# A minibinder against a SnoaL-like protein from Acrocarpospora

The surface covered by the binder comprised one face of a helix, a neighboring strand and nearby loops of the target, a SnoaL-like domain-containing protein from Acrocarpospora. All structures and effects described here came from computation, not experiment.

Target sequence: MDLHARYANAIDDGDAEAWARCFTPDGVLRTNRPLEVTGRLALRAFAESWIASRPGPSRHITWHHLVLEAELAGRCSAGLLVTTAEGVSMSYTAVYRDRFERVRAEWLLKERVVAIDRPERWER

Starting binder, a helical protein of 88 residues: MSEEEIKEEINAIKFLIQKLDFIIEDIEKSGKISDKELKQLEFIYKMLKEAYKKLKKSSGDGVKKFLKELAKYIKEVKKVLEEEKKKR

Folding the sequences together gives this model.
Amino acid sequence: MDLHARYANAIDDGDAEAWARCFTPDGVLRTNRPLEVTGRLALRAFAESWIASRPGPSRHITWHHLVLEAELAGRCSAGLLVTTAEGVSMSYTAVYRDRFERVRAEWLLKERVVAIDRPERWER
Amino acid sequence: MSEEEIKEEINAIKFLIQKLDFIIEDIEKSGKISDKELKQLEFIYKMLKEAYKKLKKSSGDGVKKFLKELAKYIKEVKKVLEEEKKKR
Repeated sequence: MDLHARYANAIDDGDAEAWARCFTPDGVLRTNRPLEVTGRLALRAFAESWIASRPGPSRHITWHHLVLEAELAGRCSAGLLVTTAEGVSMSYTAVYRDRFERVRAEWLLKERVVAIDRPERWER
Repeated sequence: MSEEEIKEEINAIKFLIQKLDFIIEDIEKSGKISDKELKQLEFIYKMLKEAYKKLKKSSGDGVKKFLKELAKYIKEVKKVLEEEKKKR
């Protein structure tokens, strides 16, 4: 799906604006630590903070995509690879649970819920 | 500033405050500020100041109480940053 690729490429390229535009204007990112980020301005700020604080070049990856087009919903597995001076490591794994909206011919995220596995180890 | 634009600024500030609260809690538990946390605090400080200016210039009395509380956060973060930079 083009949306998954646009999302991952934007954040890993450090393009917070392009990343935020993967969401609808009122789109929401939630994590299983009570973090909620609502709207493109807040989403852009989230991405800028994340990019500034990452320990090295990142690669967001997703797999096992399930898209229910009639319900405008999706699910996939997700992971974050990071390269540092010590090497490459998988920083976390997660499940994304998505709601979509179609705007003209584009698919955008209305909501992404990130269910990080063992969140006490990675998200602060 | 439109009502929609004000809501967007408030949502951005809410995110920044959530992140600030997590960082402060971690600092209290560890007793020190990591390099990563310092960069995060610098970013939050800059963004909160920018949001404050936008709301103050474009908003009437409707957000006055919110701005007063926001100013307290900004001042507190500035103090933490200045003290830590003297150490480094």

The starting binder could not be placed reliably on the target. Every edit below was made in the binder, and each variant was built from and compared with the current lead, the best design up to that point.

Variant 1. Ala12Val enlarged a small side chain in the binder's first helix, whose contacts were still undefined. The predicted effect on binding was strongly favorable, and the edit was kept. Val12 rested against Leu41 and Ala42 of the target helix, where its two methyl groups probably supplied a nonpolar anchor that alanine was too short to provide.

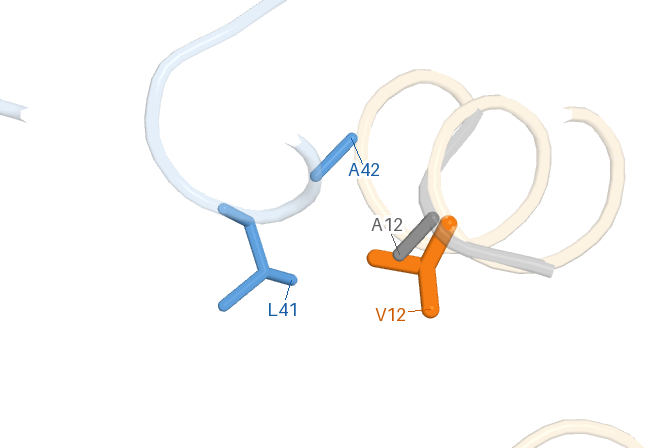
Ala12Val beside target Leu41 and Ala42, with the old side chain gray, the new one orange and target residues blue, as in all close-ups. Each close-up shows one of several predicted models, with close polar atoms joined by dashes; a bond that most other predictions lack is treated as absent in the text.

Variant 2. Glu8Ile and Gln18Arg replaced a glutamate lying against target Leu41 and a glutamine that touched target Leu35 and hydrogen-bonded to the backbone of Glu36. Predicted binding fell sharply, and both were discarded. No dependable complex emerged. Arginine may have been too long to preserve the backbone bond, although neither edit was tested alone.

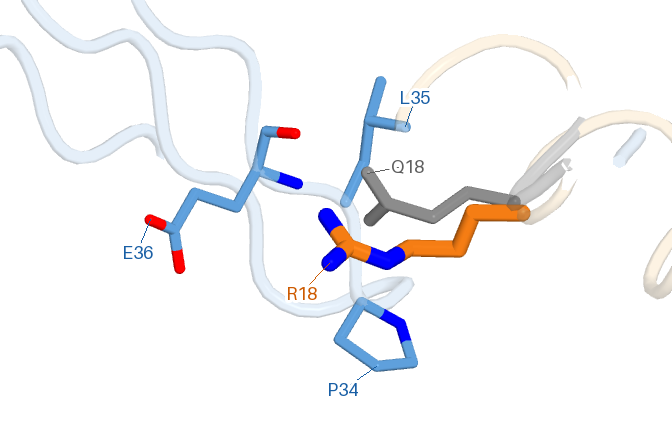
Gln18Arg, laid onto the earlier pose, near target Pro34, Leu35 and Glu36.

Variant 3. Lys36Gln and Ile44Ala altered the second helix, where Lys36 formed a salt bridge with target Glu123 and Ile44 had no lasting contact. The model indicated a gain in affinity, and this became the current lead. Gln36 now met target Ser53, binder Gln40 hydrogen-bonded to that serine, and binder Phe43 reached target Ala52. Closer seating of the two helices probably outweighed the lost bridge, but the credit could not be divided between the edits.

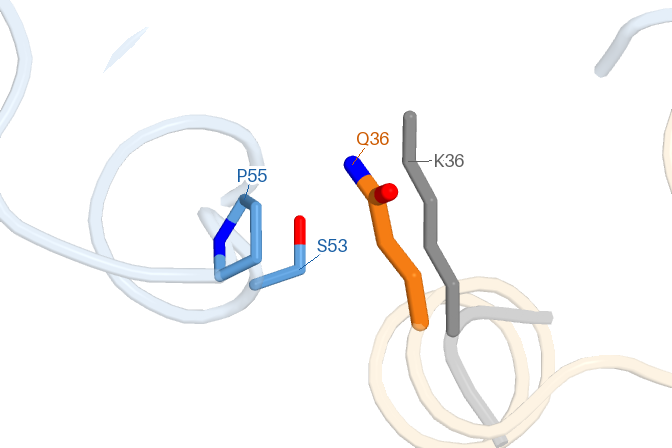
Lys36Gln near target Ser53 and Pro55, with the old binder laid onto the new pose.

Variant 4. Lys68Arg changed a third-helix residue that made no persistent contact with the target. The modelled complex was about equally stable, and the edit was not adopted. Arg68 also stayed clear of the interface, as might be expected of a charge-conserving exchange at a remote position.

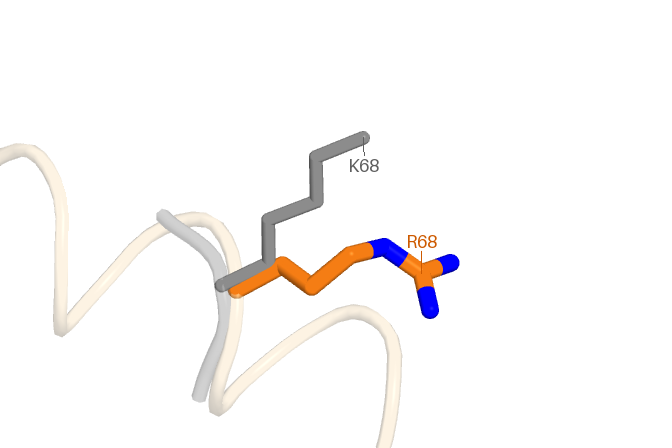
Lys68Arg, with no target residue near enough to be drawn.

Variant 5. Val12Ile, Gln18Glu, Phe22Tyr and Asp26Ile ran along the first helix. On the target, Val12 had touched Leu41 and Ala42, Gln18 had held the strand, Phe22 had lain against Arg33, and Asp26 had grazed Arg124. This binder was predicted to hold far less well than the current lead and was dropped. Its placement was uncertain. Glutamate lacks glutamine's hydrogen-bond donor, which offered one possible cause among four edits.

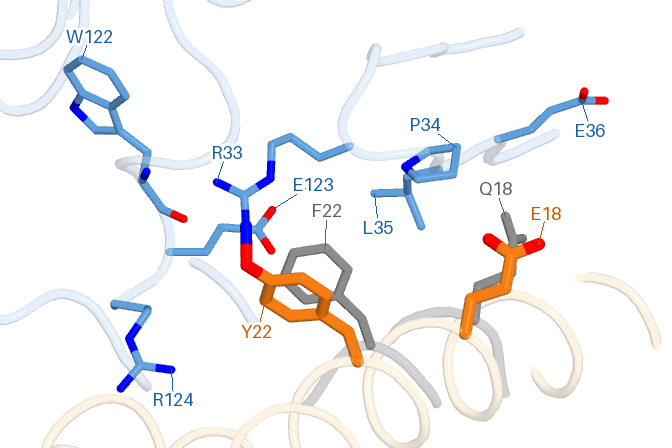
Phe22Tyr and Gln18Glu near target Arg33, Pro34, Leu35, Glu36 and Arg124.

Variant 6. Glu9Asp, Phe22Glu, Glu25Asp and Gln36Asn were combined. Glu9 had skimmed target Leu41, Phe22 and Gln36 had contacted target Arg33 and Ser53 respectively, and Glu25 had no regular partner. Computed recognition deteriorated greatly, so the set was rejected. Glu22 formed a salt bridge with target Arg124, but Asn36 made only glancing contacts and binder Gln40 lost its bond to Ser53. The new ion pair apparently could not repay the looser fit.

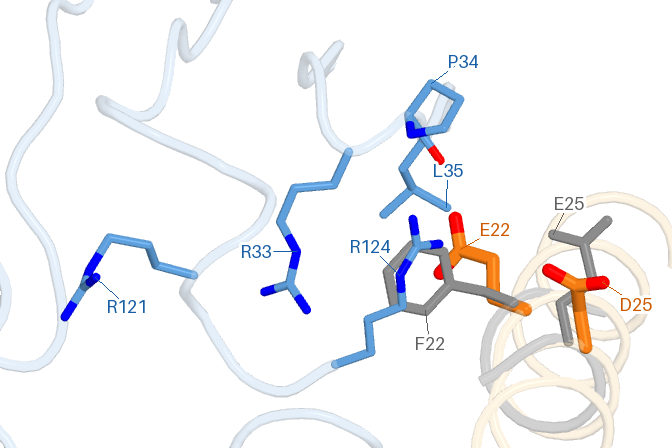
Phe22Glu and Glu25Asp near target Arg33, Pro34, Arg121 and Arg124.

Variant 7. Glu25Asp, Gln40Arg, Phe43Trp and Met47Leu changed one noncontacting residue and three facing the target helix: Gln40 bonded to Ser53, Phe43 covered Glu48, Ser49 and Ala52, and Met47 touched Ala45. The prediction was unfavorable, and none was retained. Arg40 came near the like-charged target Arg124, Trp43 kept only Ser49, and Leu47 lost contact. Repulsion and poorer packing plausibly outweighed a new hydrogen bond from binder Lys19 to Ser49.

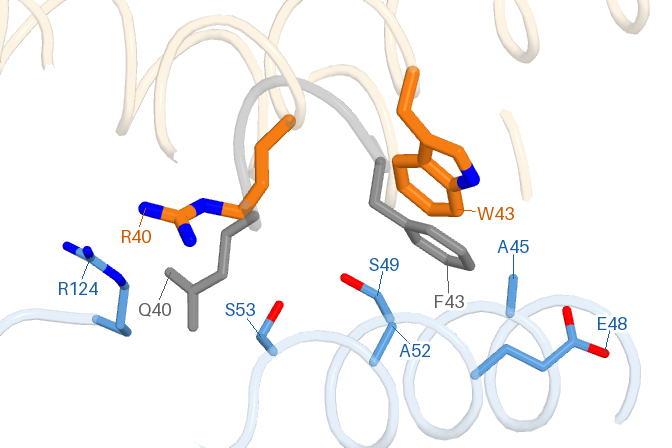
Phe43Trp and Gln40Arg near target Glu48, Ser49, Ala52, Ser53 and Arg124.

Variant 8. Phe22Asp, made alone, replaced the ring lying against target Arg33. Predicted binding decreased, and phenylalanine stayed. Asp22 did form a salt bridge with Arg33, suggesting that nonpolar contact was worth more here than charge pairing, since an aspartate must give up water to approach its partner.

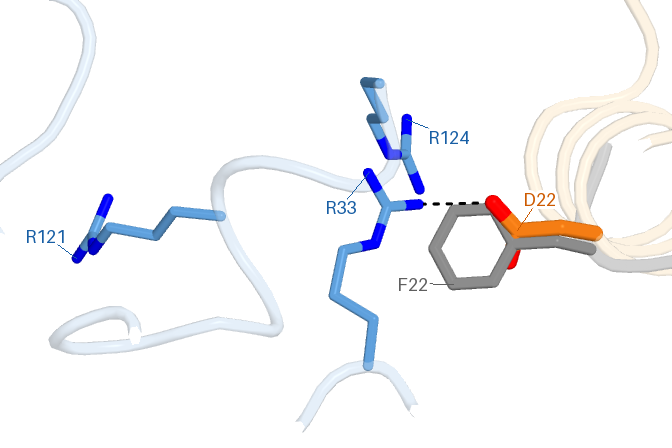
Phe22Asp near target Arg33, Arg121 and Arg124.

Variant 9. Phe15Tyr, Lys19Glu, Glu37Asp and Ala51Ser came together. Phe15 had sat among target Leu35, Val37, Ala45 and Phe46, Lys19 had brushed target Ser49, and the other two had no sustained contacts. Expected affinity rose above that of the current lead, and all four were carried forward. Tyr15 kept the same hydrophobic partners, while Glu19 formed a salt bridge with target Arg33. Binder Gln40 moved its hydrogen bond from Ser53 to Ser49, which binder Met47 now also touched. The charge reversal was a plausible contributor, though it was not isolated.

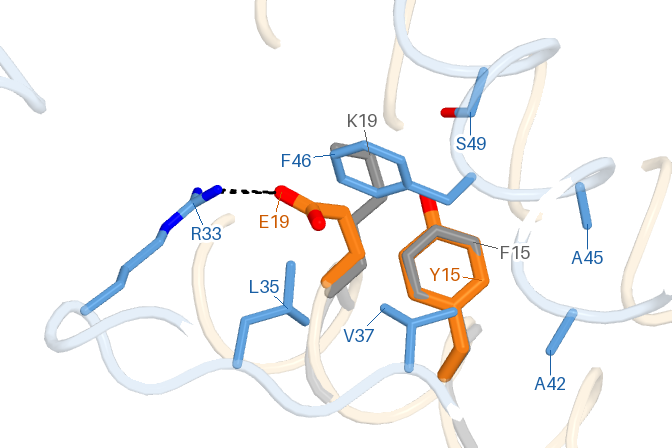
Phe15Tyr and Lys19Glu near target Arg33, Leu35, Val37, Ala45, Phe46 and Ser49.

Variant 10. Phe22Leu exchanged the aromatic residue that by now contacted both Arg33 and Pro34 of the target. The complex was computed to be more stable, and the edit joined the current lead. Leu22 retained both contacts, while target Arg124 gained a backbone hydrogen bond from binder Ser34 and a salt bridge with binder Asp37. The smaller side chain may have preserved the nonpolar contact while letting Arg124 settle closer.

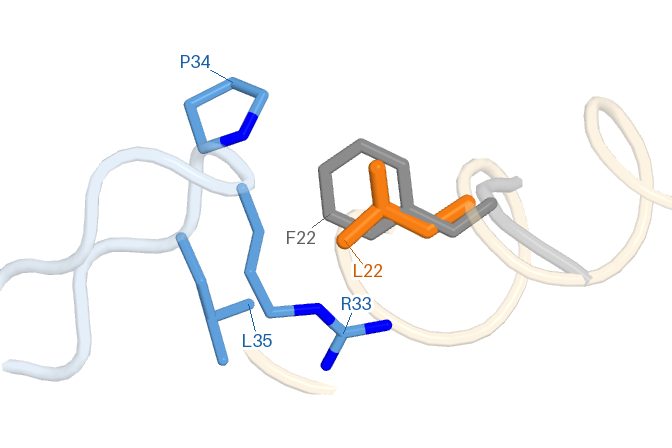
Phe22Leu beside target Arg33, Pro34 and Leu35.

Variant 11. Glu8Lys reversed the charge of the residue resting on target Leu41. This binder was predicted to hold about as well as the current lead, which remained unchanged. Lys8 only grazed Leu41, implying that neither the charge nor this peripheral contact mattered much.

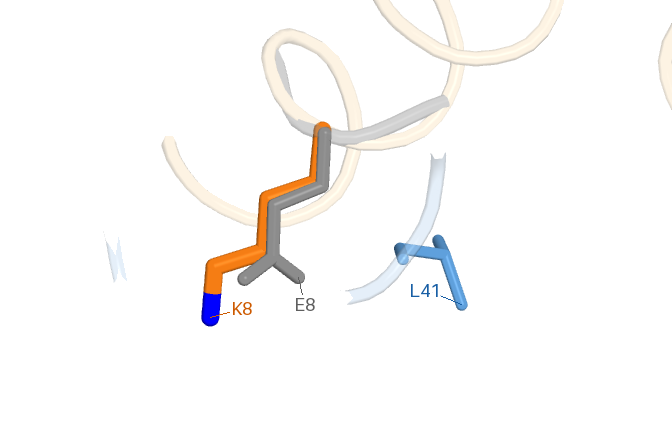
Glu8Lys beside target Leu41.

Variant 12. Val12Trp, Gln18Tyr, Ser34Glu and Met47Tyr replaced binder residues that respectively engaged target Leu41 and Ala42, the strand, the Arg124 backbone, and Ala45 and Ser49. Modelled recognition worsened severely, and the variant was abandoned. It had no reliable binding position. Three new aromatic rings may have crowded the interface, but no single culprit could be identified.

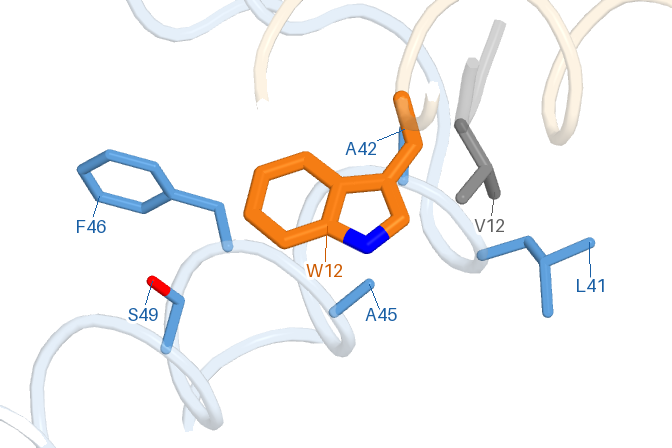
Val12Trp near target Leu41, Ala42, Ala45, Phe46 and Ser49.

Variant 13. Tyr15Asn and Gln40Asn shortened the residue in the target's hydrophobic patch and the one hydrogen-bonded to target Ser49 and Arg124. The predicted effect was strongly unfavorable, and neither was kept. The model found no convincing arrangement, perhaps because asparagine could neither cover the patch at position 15 nor reach its partners from position 40.

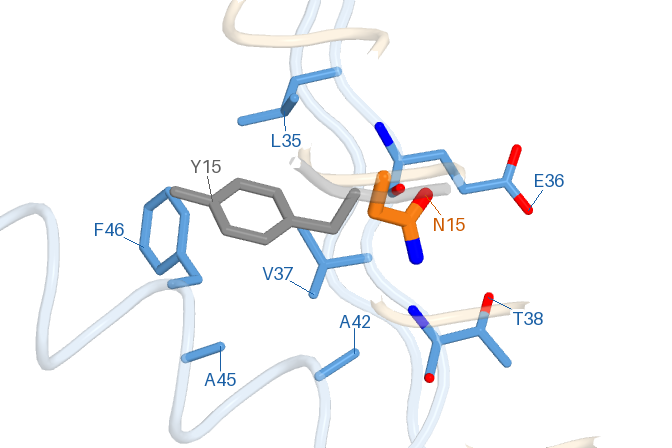
Tyr15Asn, laid onto the earlier pose, near target Leu35, Val37, Ala45 and Phe46.

Variant 14. Val12Leu, Tyr15Asp, Gln18Thr and Met47Gly altered the binder's contacts with target Leu41, the hydrophobic patch, the strand backbone and Ala45, respectively. Computed binding dropped steeply, and the set was discarded. The binder could no longer be positioned with confidence. A charge against nonpolar residues and a helix-weakening glycine were both likely liabilities.

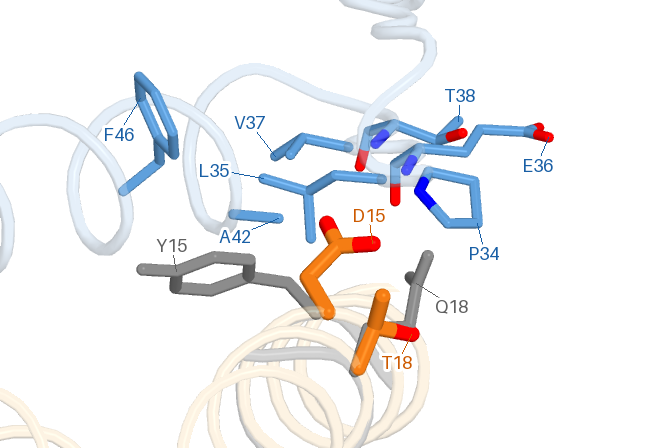
Tyr15Asp and Gln18Thr, laid onto the earlier pose, near target Leu35, Glu36, Val37 and Phe46.

Variant 15. Tyr15Trp and Gln40Trp enlarged the patch-filling residue and the partner of target Ser49 and Arg124. A large loss of affinity was predicted, and the current lead stood. Trp15 kept the patch and added Ser49, and binder Asn11 bonded to the backbone of target Thr38. However, Trp40 made only faint contact, and binder Leu22 and Ser34 lost their partners. The added bulk may have tilted the binder, engaging one end at the expense of the other.

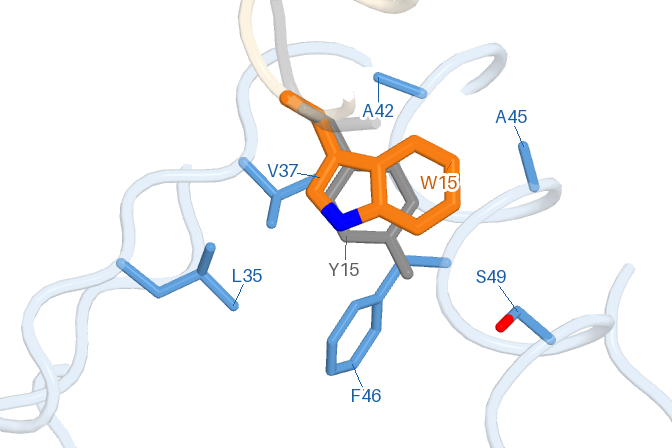
Tyr15Trp among target Leu35, Val37, Ala45, Phe46 and Ser49.

Variant 16. Glu8Asp and Tyr15Gln changed the residues against target Leu41 and the hydrophobic patch. The modelled complex was much less stable, and both were rejected. Asp8 still touched Leu41, but Gln15 reached only Val37 and Phe46. Binder Glu19 traded its salt bridges with target Arg33 and Arg124 for a hydrogen bond to Ser49, and Leu22 left target Pro34. Since position 8 had tolerated lysine, loss of the ring was the likelier cause.

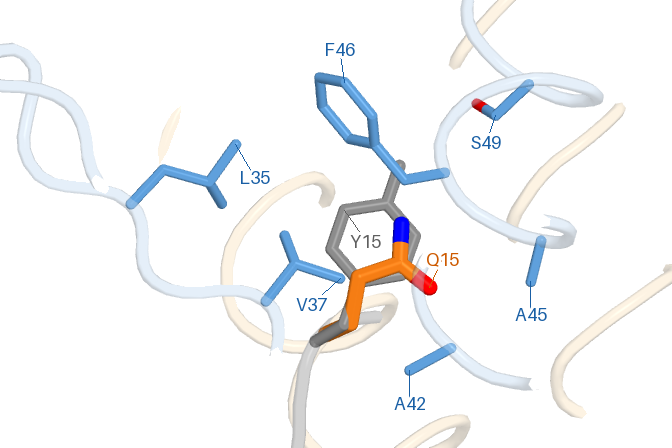
Tyr15Gln among target Leu35, Val37, Ala45 and Phe46.

Variant 17. Gln18Tyr and Glu19Tyr replaced the residue bonded to the target's Glu36 backbone and the acid paired with target Arg33 and Arg124. This binder was expected to hold far more weakly and was set aside. No trustworthy complex was obtained, plausibly because the two rings could reproduce neither the backbone bond nor the charge pairing.

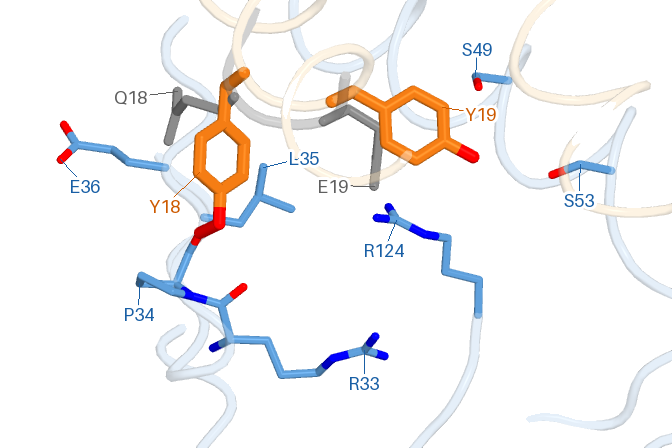
Gln18Tyr and Glu19Tyr near target Arg33, Leu35, Glu36 and Arg124.

Variant 18. Glu19Lys and Leu22Lys replaced that same acid and the leucine against target Arg33 and Pro34. Predicted recognition deteriorated markedly, and neither edit was retained. Lys19 hydrogen-bonded to target Ser49 in place of the salt bridges, Lys22 lay close to the positive Arg33, and binder Ser34 released target Arg124. Scattered new contacts, including bonds to target Ser53, apparently could not offset the mismatch of charge.

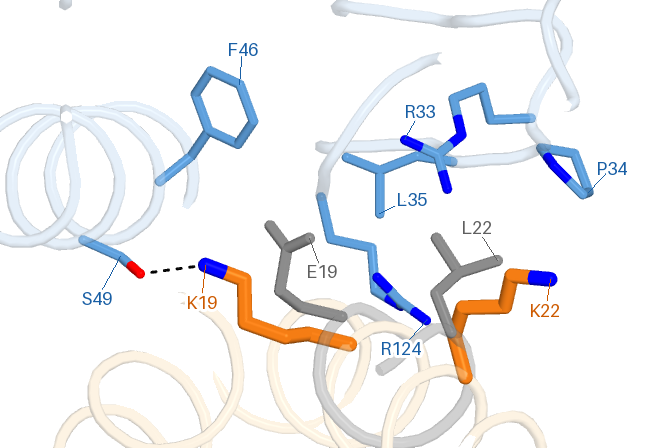
Glu19Lys and Leu22Lys near target Arg33, Pro34, Ser49 and Arg124.

The best design overall was variant 10, carrying Ala12Val, Phe15Tyr, Lys19Glu, Phe22Leu, Lys36Gln, Glu37Asp, Ile44Ala and Ala51Ser. Its interface was modelled with confidence, and its predicted binding far exceeded that of the starting binder.

Final binder: MSEEEIKEEINVIKYLIQELDLIIEDIEKSGKISDQDLKQLEFAYKMLKESYKKLKKSSGDGVKKFLKELAKYIKEVKKVLEEEKKKR

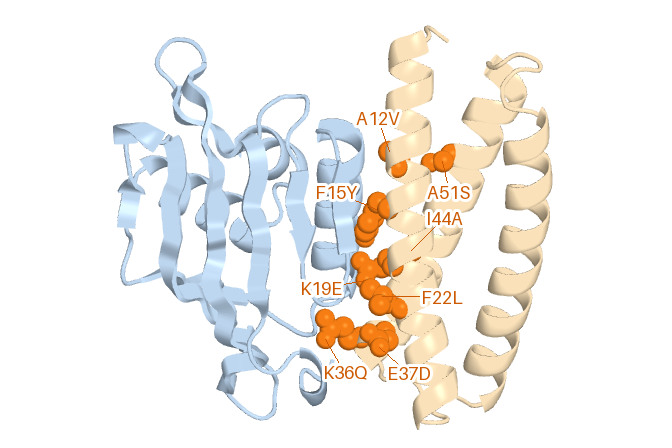
The final complex, with the target pale blue, the binder pale orange and side chains that differ from the start shown as orange spheres.

On the binder's first helix, the predictions favored valine at position 12 against target Leu41 and Ala42, and tyrosine or phenylalanine at 15 over Leu35, Val37, Ala45 and Phe46. They also favored glutamine at 18 for the target's Glu36 backbone, glutamate at 19 for Arg33 and Arg124, and leucine at 22 against Arg33 and Pro34. Binder Ser34 and Asp37 further secured Arg124, while Gln36, Lys39, Gln40, Phe43 and Met47 lined the target helix between Ala45 and Ser53. Binder positions 8 and 68 tolerated the single edits tried.

The predictions disfavored positive charge near the two target arginines, an acid at position 22 even when it formed a salt bridge, small polar residues at 15, and added aromatic bulk at 12, 18 or 40. The evidence was firmest at positions 12 and 22, where valine, leucine and aspartate were each tested as single edits; most other preferences were inferred from edits made in combination.